# What a Basic, Aromatic Patch Asks of a Binder

An exposed phenylalanine dominates this site. It sits on a helix of a PadR family transcriptional regulator, and a small helical binder of 88 residues is modelled against it. PadR proteins are typically DNA-binding repressors in bacteria.

Target sequence (possibly one domain of the full protein): MVKPSQRLLDSVTKNNLWFYILSLLSKKDMYPYEIRDKIKKIFGFEPGNVTAYFVLYRLEKSGYVKSGKTLKKGGPERKYYKITEKGKNELKKGKEILRKTIEKRMI

Starting binder sequence: MSNMEKLKELLEEMKKSGPKGVVKIFIRFAKMTDKIADEYGIDGEEIAEILMKILQEYEGDHEKFVEQLEKVVELVERKVEEKKAENQ

Predicted structure:
Amino acid sequence: MVKPSQRLLDSVTKNNLWFYILSLLSKKDMYPYEIRDKIKKIFGFEPGNVTAYFVLYRLEKSGYVKSGKTLKKGGPERKYYKITEKGKNELKKGKEILRKTIEKRMI
Amino acid sequence: MSNMEKLKELLEEMKKSGPKGVVKIFIRFAKMTDKIADEYGIDGEEIAEILMKILQEYEGDHEKFVEQLEKVVELVERKVEEKKAENQ
Repeated sequence: MVKPSQRLLDSVTKNNLWFYILSLLSKKDMYPYEIRDKIKKIFGFEPGNVTAYFVLYRLEKSGYVKSGKTLKKGGPERKYYKITEKGKNELKKGKEILRKTIEKRMI
Repeated sequence: MSNMEKLKELLEEMKKSGPKGVVKIFIRFAKMTDKIADEYGIDGEEIAEILMKILQEYEGDHEKFVEQLEKVVELVERKVEEKKAENQ
């Protein structure tokens, strides 16, 4: 049986991957590979390969991120993602939700 | 070929590919469910939430994963038929 504390951790990490993706993109535009790598290195959890790409797709469809292409002479274009203003606002709301939950001592 | 037929072909492609290549095929599958939803005025977000739950519950069993996606195809198909009946 998964411990209750582990279920909470999963809920705030794996199950809310959008929060970590937007946090990373608020600092710098990134390719999908970079996003997965940095989530593992910085936040200490390993998103599923398919899950990360699917969340990026949903975020783009909803207008929280945009994809772009890096043009290179003689090479194929590479797709990267950048946060939009809508995405920055949603990230801010997510941070406020977490801050209020802890500060209000939801006991 | 209809978008519904294309969705079924993507499912078959996933069955044949095994765990390799599943990322690109699944994303194409998910995009096709959105395309079908837009075409018929179906709630695409509901379908996407089901797809997310399937991904979150994935424990490395490819056959079970594909089986759950078959159920999504059946769900999409039922919703399309419901919309066609409403337009008559």

The phenylalanine is target Phe54. Around it lie target Val50, Tyr53 and Tyr57, with the basic residues Arg58 and Lys61 further along. In the starting model, binder helices 2 and 3 cover this patch. Val23, Phe26, Ile27 and Ala30 on helix 2, with Leu51, Met52 and Leu55 on helix 3, supply the greasy contacts. Binder Asp34 and Glu45 form salt bridges with target Arg58, and binder Asp38 forms one with target Lys61.

Every structure and every binding effect described here is a computed estimate, and only experiments could confirm it.

Each candidate below changes the template, meaning the best design so far. An edit is carried forward only if its candidate ranks above the template.

## 1. Asp38Trp

Problem: How would Asp38Trp, on binder helix 2, change the binder's engagement with the target?

Solution: It is predicted to weaken engagement greatly, so the template stays as it is. In the template, Asp38 pairs its negative charge with target Lys61. With Trp38, the model no longer settles on a reliable placement of the binder. A likely reason is that tryptophan is bulky and uncharged, so it cannot replace the salt bridge.

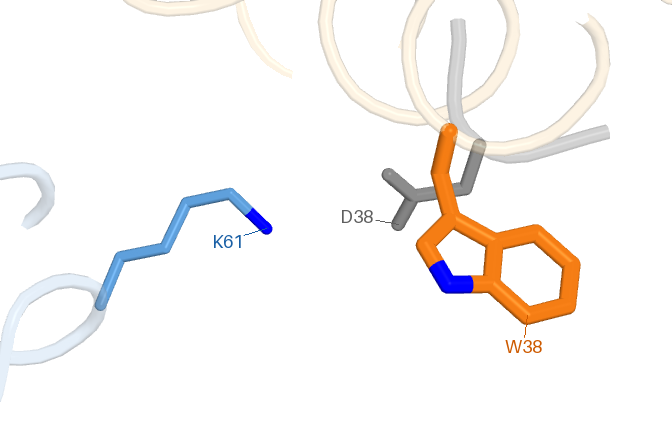
Close-up of Asp38Trp beside target Lys61, with the old side chain in gray, the new one in orange and the target in blue. Only one of the repeated predictions is pictured each time, with dashes for its possible hydrogen bonds; the description keeps to bonds found in a majority of the models.

## 2. Ile27Phe/Lys31Asn/Ala48Lys

Problem: With Ile27Phe and Lys31Asn on helix 2 and Ala48Lys on helix 3, does the binder become less sticky toward the target?

Solution: Yes, much less sticky, according to the prediction, and the template is kept. Before the edits, Ile27 packs against target Tyr53 and Phe54, Lys31 against Tyr57, and Ala48 against Arg58. Afterwards no dependable pose remains. One plausible contributor is Lys48, which would bring a positive charge to the place where Ala48 meets positively charged Arg58. The three edits come together, so their shares can't be separated.

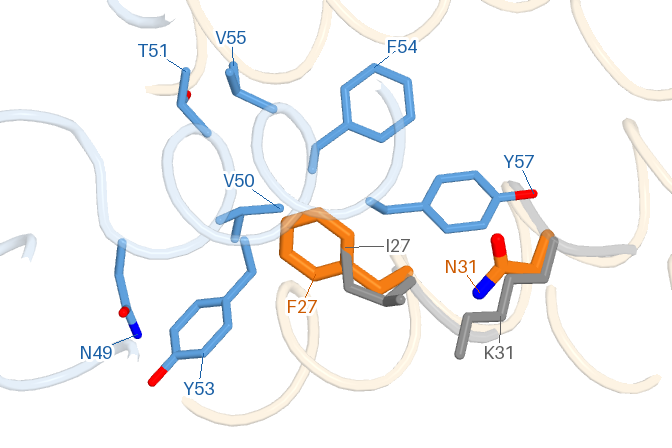
Ile27Phe and Lys31Asn laid onto the earlier design's pose, near target Tyr53, Phe54 and Tyr57.

## 3. Val22Ile/Asp34Gln/Glu45Arg

Problem: How should the candidate with Val22Ile and Asp34Gln on helix 2 and Glu45Arg on helix 3 be ranked against the template?

Solution: Far below it, by prediction; nothing carries forward. Val22 only grazes target Val50 in the template. Asp34 does more: it hydrogen-bonds to Tyr57, packs on Tyr57 and Lys61, and forms a salt bridge with Arg58. Glu45 also pairs with Arg58. The edited binder has no trustworthy placement. Probably the charge change matters, since two acids facing Arg58 give way to a neutral residue and a basic one, though the trial cannot isolate either.

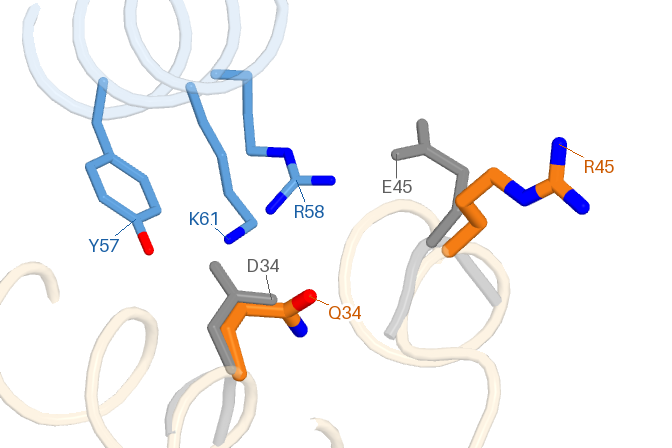
Asp34Gln and Glu45Arg laid onto the earlier design's pose, near target Tyr57, Arg58 and Lys61.

## 4. Asn3Tyr/Asp38Glu/His62Phe

Problem: How would Asn3Tyr on helix 1, Asp38Glu on helix 2 and His62Phe on helix 4 change engagement with the target?

Solution: Together they are predicted to strengthen it, and all three enter the template. Glu38 keeps the salt bridge with target Lys61, as expected from a side chain with the same charge. Positions 3 and 62 have no steady target contact before or after. Elsewhere, binder Ile27 gains packing on Val50, Leu55 gains packing on Thr51, and Gln56 gains a hydrogen bond to the backbone of Lys14. Which edit brings the improvement is unknown.

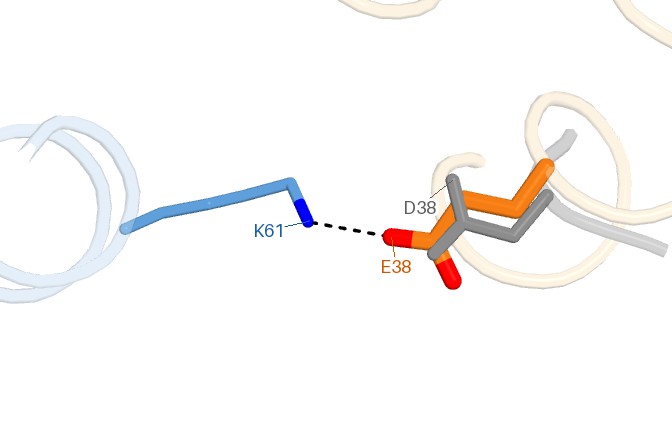
Close-up of Asp38Glu beside target Lys61.

## 5. Asp34Asn

Problem: With Asp34Asn alone, on helix 2, does the binder become less sticky toward the target?

Solution: Yes, it is predicted to be less sticky, and Asp34 stays. In the current template, Asp34 hydrogen-bonds to target Tyr57 and packs on Tyr57 and Lys61. Asn34 is almost the same size but keeps only the packing on Lys61. The loss of negative charge in a basic neighborhood, along with the contact to Tyr57, probably accounts for the drop.

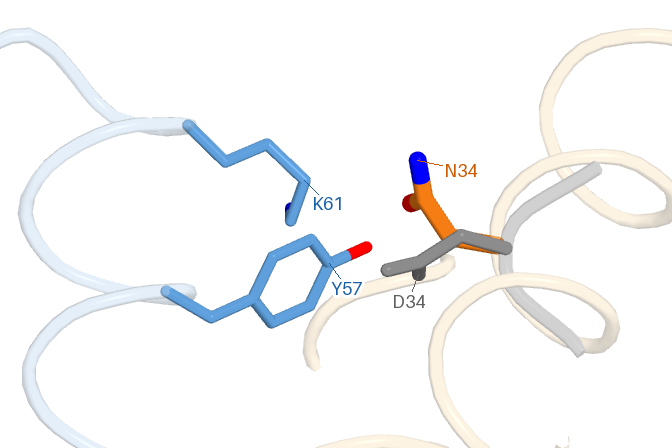
Close-up of Asp34Asn near target Tyr57 and Lys61.

## 6. Glu57Lys

Problem: How should the candidate with Glu57Lys, near the end of helix 3, be ranked against the template?

Solution: Above it, by prediction, so Lys57 joins the template. Neither Glu57 nor Lys57 has a steady contact with the target. The surrounding interface shifts: binder Val23 now packs on target Asn49 and Tyr53, and Glu59 on Gly48. In exchange, Ile27 loses Val50, Asp34 loses its packing on Tyr57, and Leu55 loses Thr51. This mixture of gains and losses does not clearly explain the better ranking, but as a lone edit Glu57Lys can take the credit.

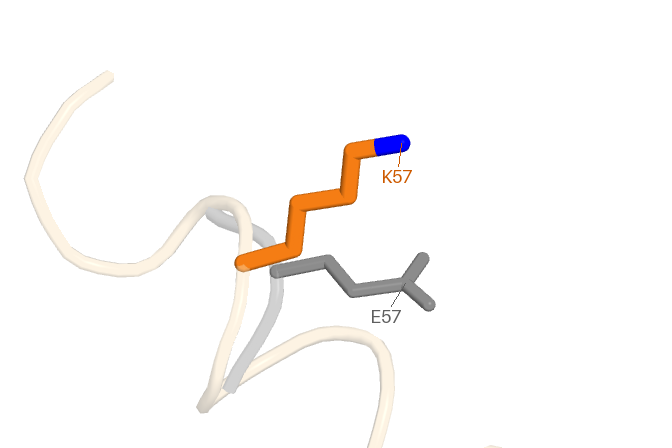
Close-up of Glu57Lys, with no target residue close enough to be drawn.

## 7. Val23Phe/Glu49Trp/Glu59Ser

Problem: How would Val23Phe on helix 2, Glu49Trp on helix 3 and Glu59Ser in the following loop change engagement with the target?

Solution: They are predicted to weaken it severely, and the template is unchanged. Val23 packs on target Asn49, Val50 and Tyr53, while Phe23 retains only Val50. Glu49 loses its salt bridge with Arg58 on becoming tryptophan. Glu59 packs on Gly48 and Val50 and hydrogen-bonds to Thr51 and to the backbone of Asn49, Val50 and Thr51; Ser59 makes no steady contact. Serine is probably too short to replace glutamate here, though the damage is shared among three edits.

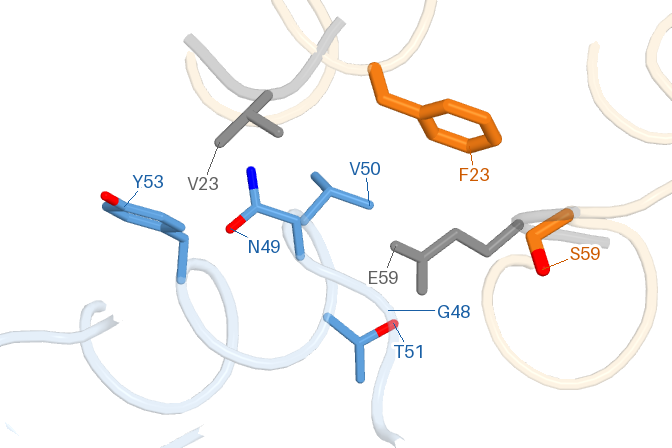
Close-up of Val23Phe and Glu59Ser near target Gly48, Asn49, Val50, Thr51 and Tyr53.

## 8. Phe26Ser/Glu45Gln/Ala48Val

Problem: With Phe26Ser on helix 2 and Glu45Gln and Ala48Val on helix 3, does the binder become less sticky toward the target?

Solution: Yes, far less sticky in the prediction, and none of the edits is kept. Phe26 packs on target Val50 and Phe54, Glu45 forms a salt bridge with Arg58, and Ala48 packs on Arg58. None of these contacts can be relied on afterwards, because the binder's placement becomes uncertain. Replacing a large aromatic with small, polar serine likely hurts, but the other two edits may contribute.

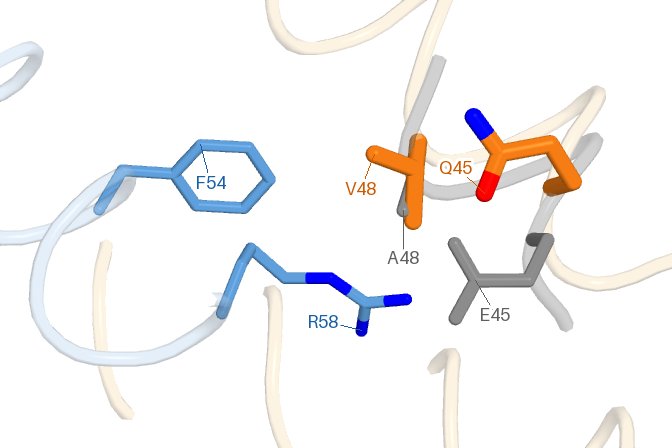
Close-up of Glu45Gln and Ala48Val near target Phe54 and Arg58.

## 9. Glu45Trp/Leu55Gln/Glu59Met

Problem: How should the candidate with Glu45Trp and Leu55Gln on helix 3 and Glu59Met in the loop be ranked against the template?

Solution: Far below it, the models predict, so the template stands. The edits touch three anchors: Glu45 at target Arg58, Leu55 against Val50 and Phe54, and Glu59 with its hydrogen bonds around Asn49 to Thr51. The edited complex has no convincing pose. Polarity seems mismatched throughout, with uncharged side chains replacing two acids and a polar one replacing a greasy leucine. The individual effects remain unknown.

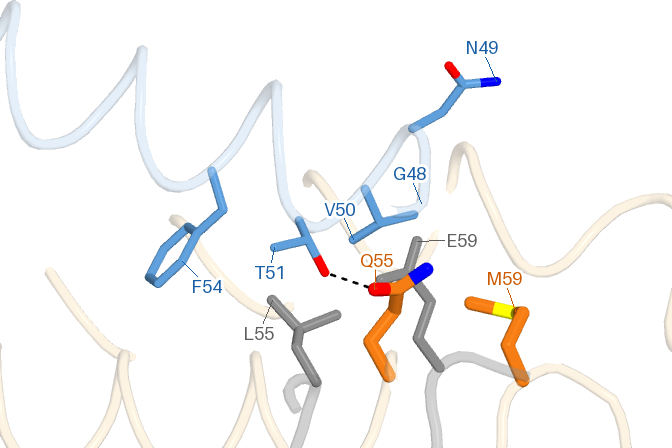
Close-up of Leu55Gln and Glu59Met near target Gly48, Asn49, Val50, Thr51 and Phe54.

## 10. Val23His/Phe26Leu/Gln56His

Problem: How would Val23His and Phe26Leu on helix 2, with Gln56His on helix 3, change engagement with the target?

Solution: They are predicted to weaken it, and the template is retained. His23 merely brushes target Val50, where Val23 packs on Asn49, Val50 and Tyr53. Leu26 keeps Val50 but loses Phe54. Gln56 gives up a hydrogen bond to Asn15 for glancing contacts. New packing by binder Val22 on Val50 and Ala30 on Tyr57 evidently does not compensate. Thinner hydrophobic contact is a reasonable explanation, without assigning blame to one edit.

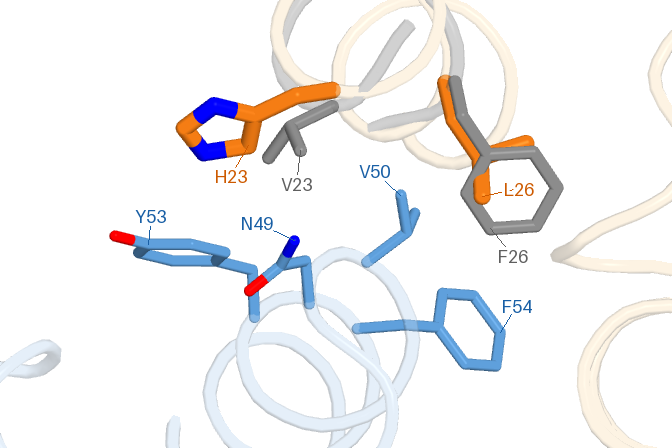
Close-up of Val23His and Phe26Leu near target Asn49, Val50, Tyr53 and Phe54.

## 11. Glu13Leu/Ser17Asn/Ile27Leu

Problem: With Glu13Leu and Ser17Asn on helix 1 and Ile27Leu on helix 2, does the binder become less sticky toward the target?

Solution: No, it is predicted to be about equally sticky, and the template is not replaced. Positions 13 and 17 have no steady target contact in either version. Leu27 still packs on target Tyr53 but no longer on Phe54. Leucine and isoleucine are similar in size and greasiness, which may be why the swap is tolerated.

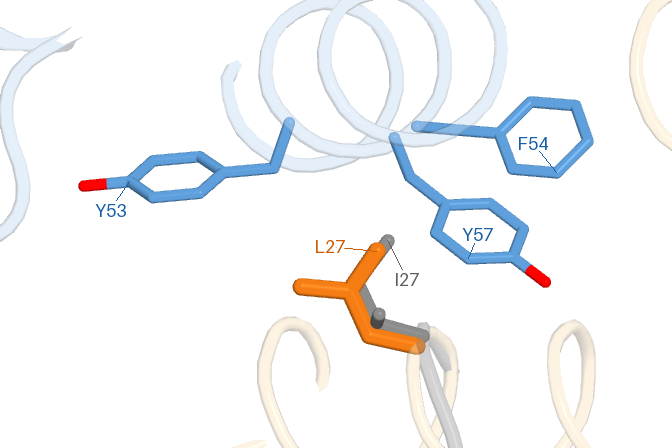
Close-up of Ile27Leu near target Tyr53, Phe54 and Tyr57.

## 12. Ser17Asn/Ile25Asp/Phe62His

Problem: How should the candidate with Ser17Asn on helix 1, Ile25Asp on helix 2 and Phe62His on helix 4 be ranked against the template?

Solution: Roughly level with it, by prediction; the template remains in place. Phe62His restores the starting residue at that position. None of the three positions touches the target steadily before or after, which fits the lack of a clear change.

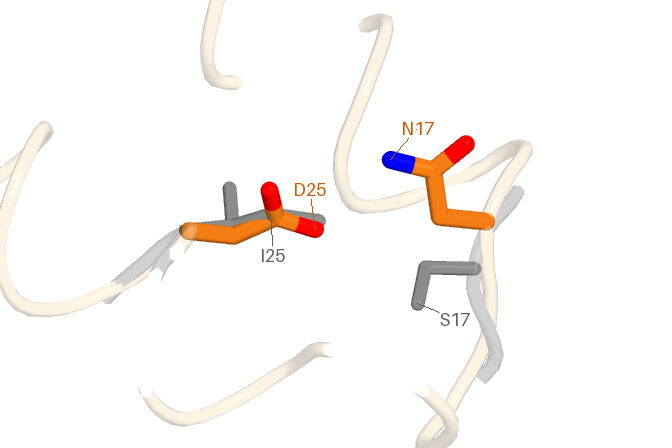
Close-up of Ser17Asn and Ile25Asp, with no target residue close enough to be drawn.

## 13. Val23Ala/Ala30Gly/Glu59Asp

Problem: How would Val23Ala and Ala30Gly on helix 2, with Glu59Asp in the loop, change engagement with the target?

Solution: They are predicted to weaken it greatly, and the template is kept. Ala23 holds only target Val50, losing Asn49 and Tyr53. Gly30 scarcely meets Phe54, where Ala30 packs. Asp59 keeps most of Glu59's contacts but loses the hydrogen bond to the backbone of Asn49. All three side chains become smaller, so lost contact surface is a fair inference, with the shares unresolved.

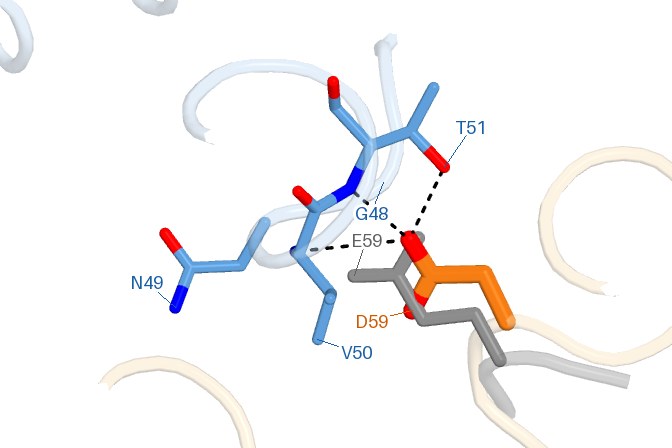
Close-up of Glu59Asp near target Gly48, Asn49, Val50 and Thr51.

## 14. Ile27Val/Glu45Met/Gln56Tyr

Problem: With Ile27Val on helix 2 and Glu45Met and Gln56Tyr on helix 3, does the binder become less sticky toward the target?

Solution: Yes, less sticky, the prediction says, and the template does not change. Val27 packs on target Tyr53 and Tyr57 but leaves Phe54. Met45 has only a fleeting contact with Arg58 in place of Glu45's salt bridge. Tyr56 packs on Asn15 but loses Gln56's hydrogen bond. Losing the charge pair at Arg58 is a likely contributor, though not an isolated one.

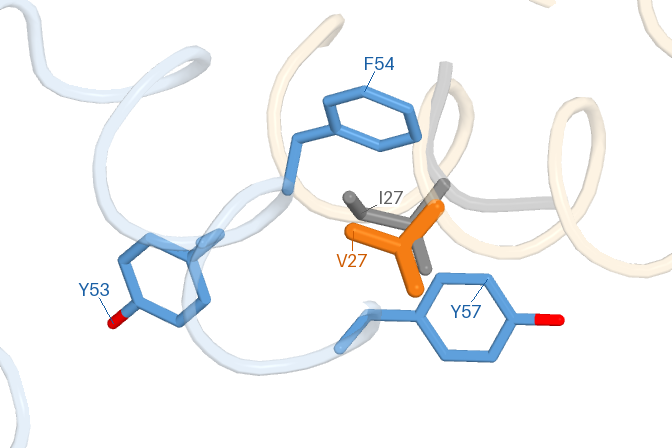
Close-up of Ile27Val near target Tyr53, Phe54 and Tyr57.

## 15. Glu13Leu

Problem: How should the candidate with Glu13Leu alone, on helix 1, be ranked against the template?

Solution: About level with it, by prediction, so Glu13 stays. Neither side chain has a steady target contact. Even a change from charged to greasy appears to matter little this far from the interface.

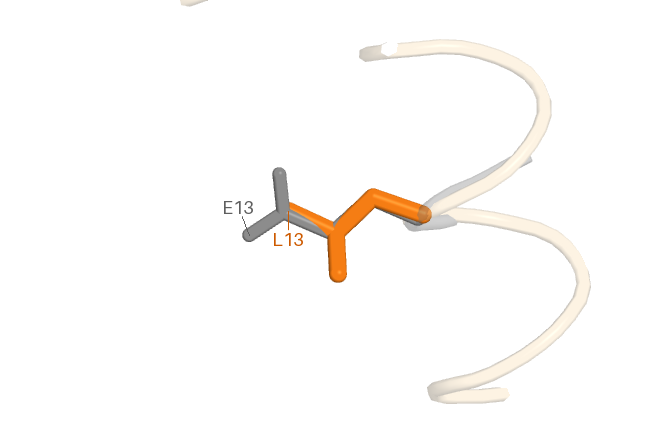
Close-up of Glu13Leu, with no target residue close enough to be drawn.

## 16. Ile25Asp

Problem: How would Ile25Asp alone, on helix 2, change engagement with the target?

Solution: It is predicted to leave engagement essentially unchanged, and the template keeps Ile25. Although helix 2 carries much of the interface, position 25 has no steady target contact with either residue. That probably explains the neutral result.

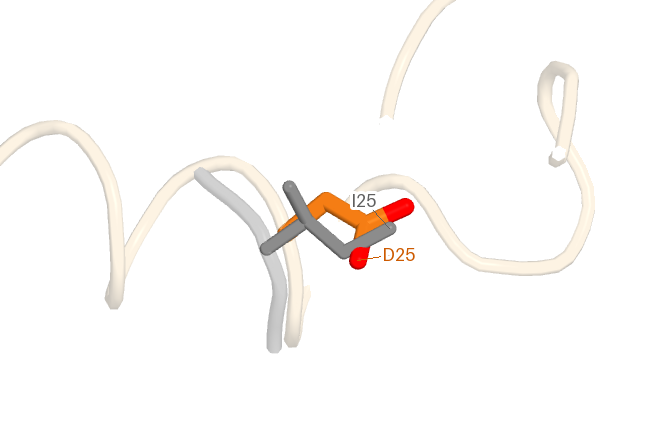
Close-up of Ile25Asp, with no target residue close enough to be drawn.

## 17. Asp34Tyr

Problem: With Asp34Tyr alone, on helix 2, does the binder become less sticky toward the target?

Solution: No, about equally sticky, the models predict, and Asp34 remains. Asp34 hydrogen-bonds to target Tyr57 and packs on Lys61. Tyr34 packs on both residues and hydrogen-bonds to Arg58. The larger aromatic side chain seems to offset the lost negative charge with new contacts, something Asn34 does not do.

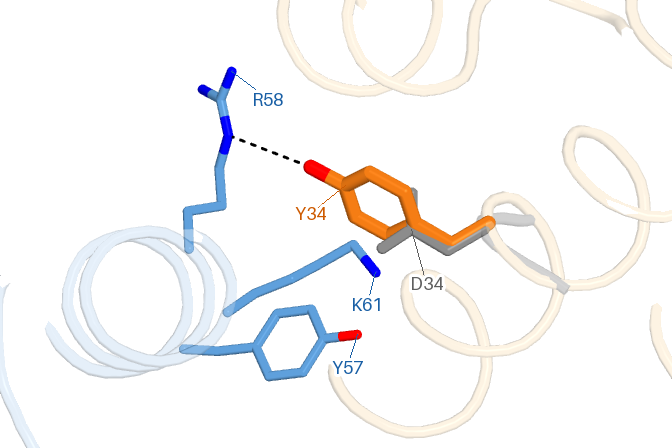
Close-up of Asp34Tyr near target Tyr57, Arg58 and Lys61.

## The final design

The best design overall is the template formed at candidate 6. It carries Asn3Tyr, Asp38Glu, Glu57Lys and His62Phe, and is predicted to bind far better than the starting design.

Final binder sequence: MSYMEKLKELLEEMKKSGPKGVVKIFIRFAKMTDKIAEEYGIDGEEIAEILMKILQKYEGDFEKFVEQLEKVVELVERKVEEKKAENQ

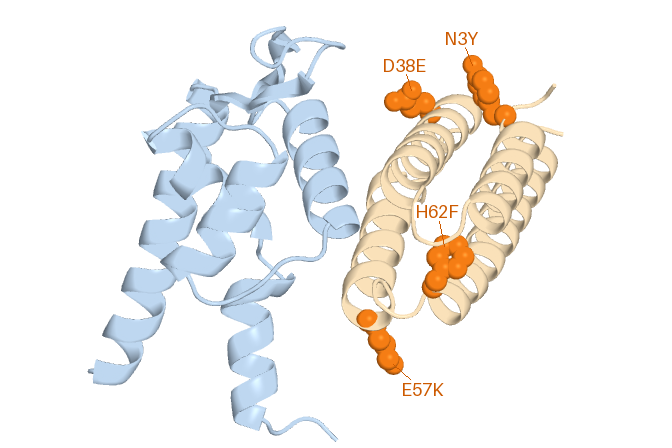
The whole final complex, with the target in pale blue, the binder in pale orange and the side chains that differ from the start as orange spheres.

## What this target wants from a binder

The predictions favor a greasy core around target Val50, Tyr53 and Phe54. Binder Val23, Phe26, Ile27, Leu51, Met52 and Leu55 provide it, with small Ala30 fitting alongside. Leucine appears acceptable at position 27. Polar or smaller replacements in this core appear only in losing combinations, so avoiding them is sensible but not proven position by position.

Near target Arg58 and Lys61, acids are favored. Every replacement of Glu45 occurs in a losing group, as does the one replacement of Glu49. At position 38, tryptophan alone is strongly disfavored, while glutamate keeps the salt bridge when introduced within a winning group. Position 34 is subtler: aspartate and tyrosine rank level, but asparagine falls behind, so contact with target Tyr57 seems to matter as well as charge.

At the edge, Glu59 reaches target Gly48 through Thr51, and Gln56 reaches Asn15. Both are best kept, although their replacements are tested only alongside other edits.

Positions 13 and 25, away from the contacts, tolerate change without clear gain. Lys57 shows that a residue outside the interface can still improve the prediction, for reasons the contacts leave open.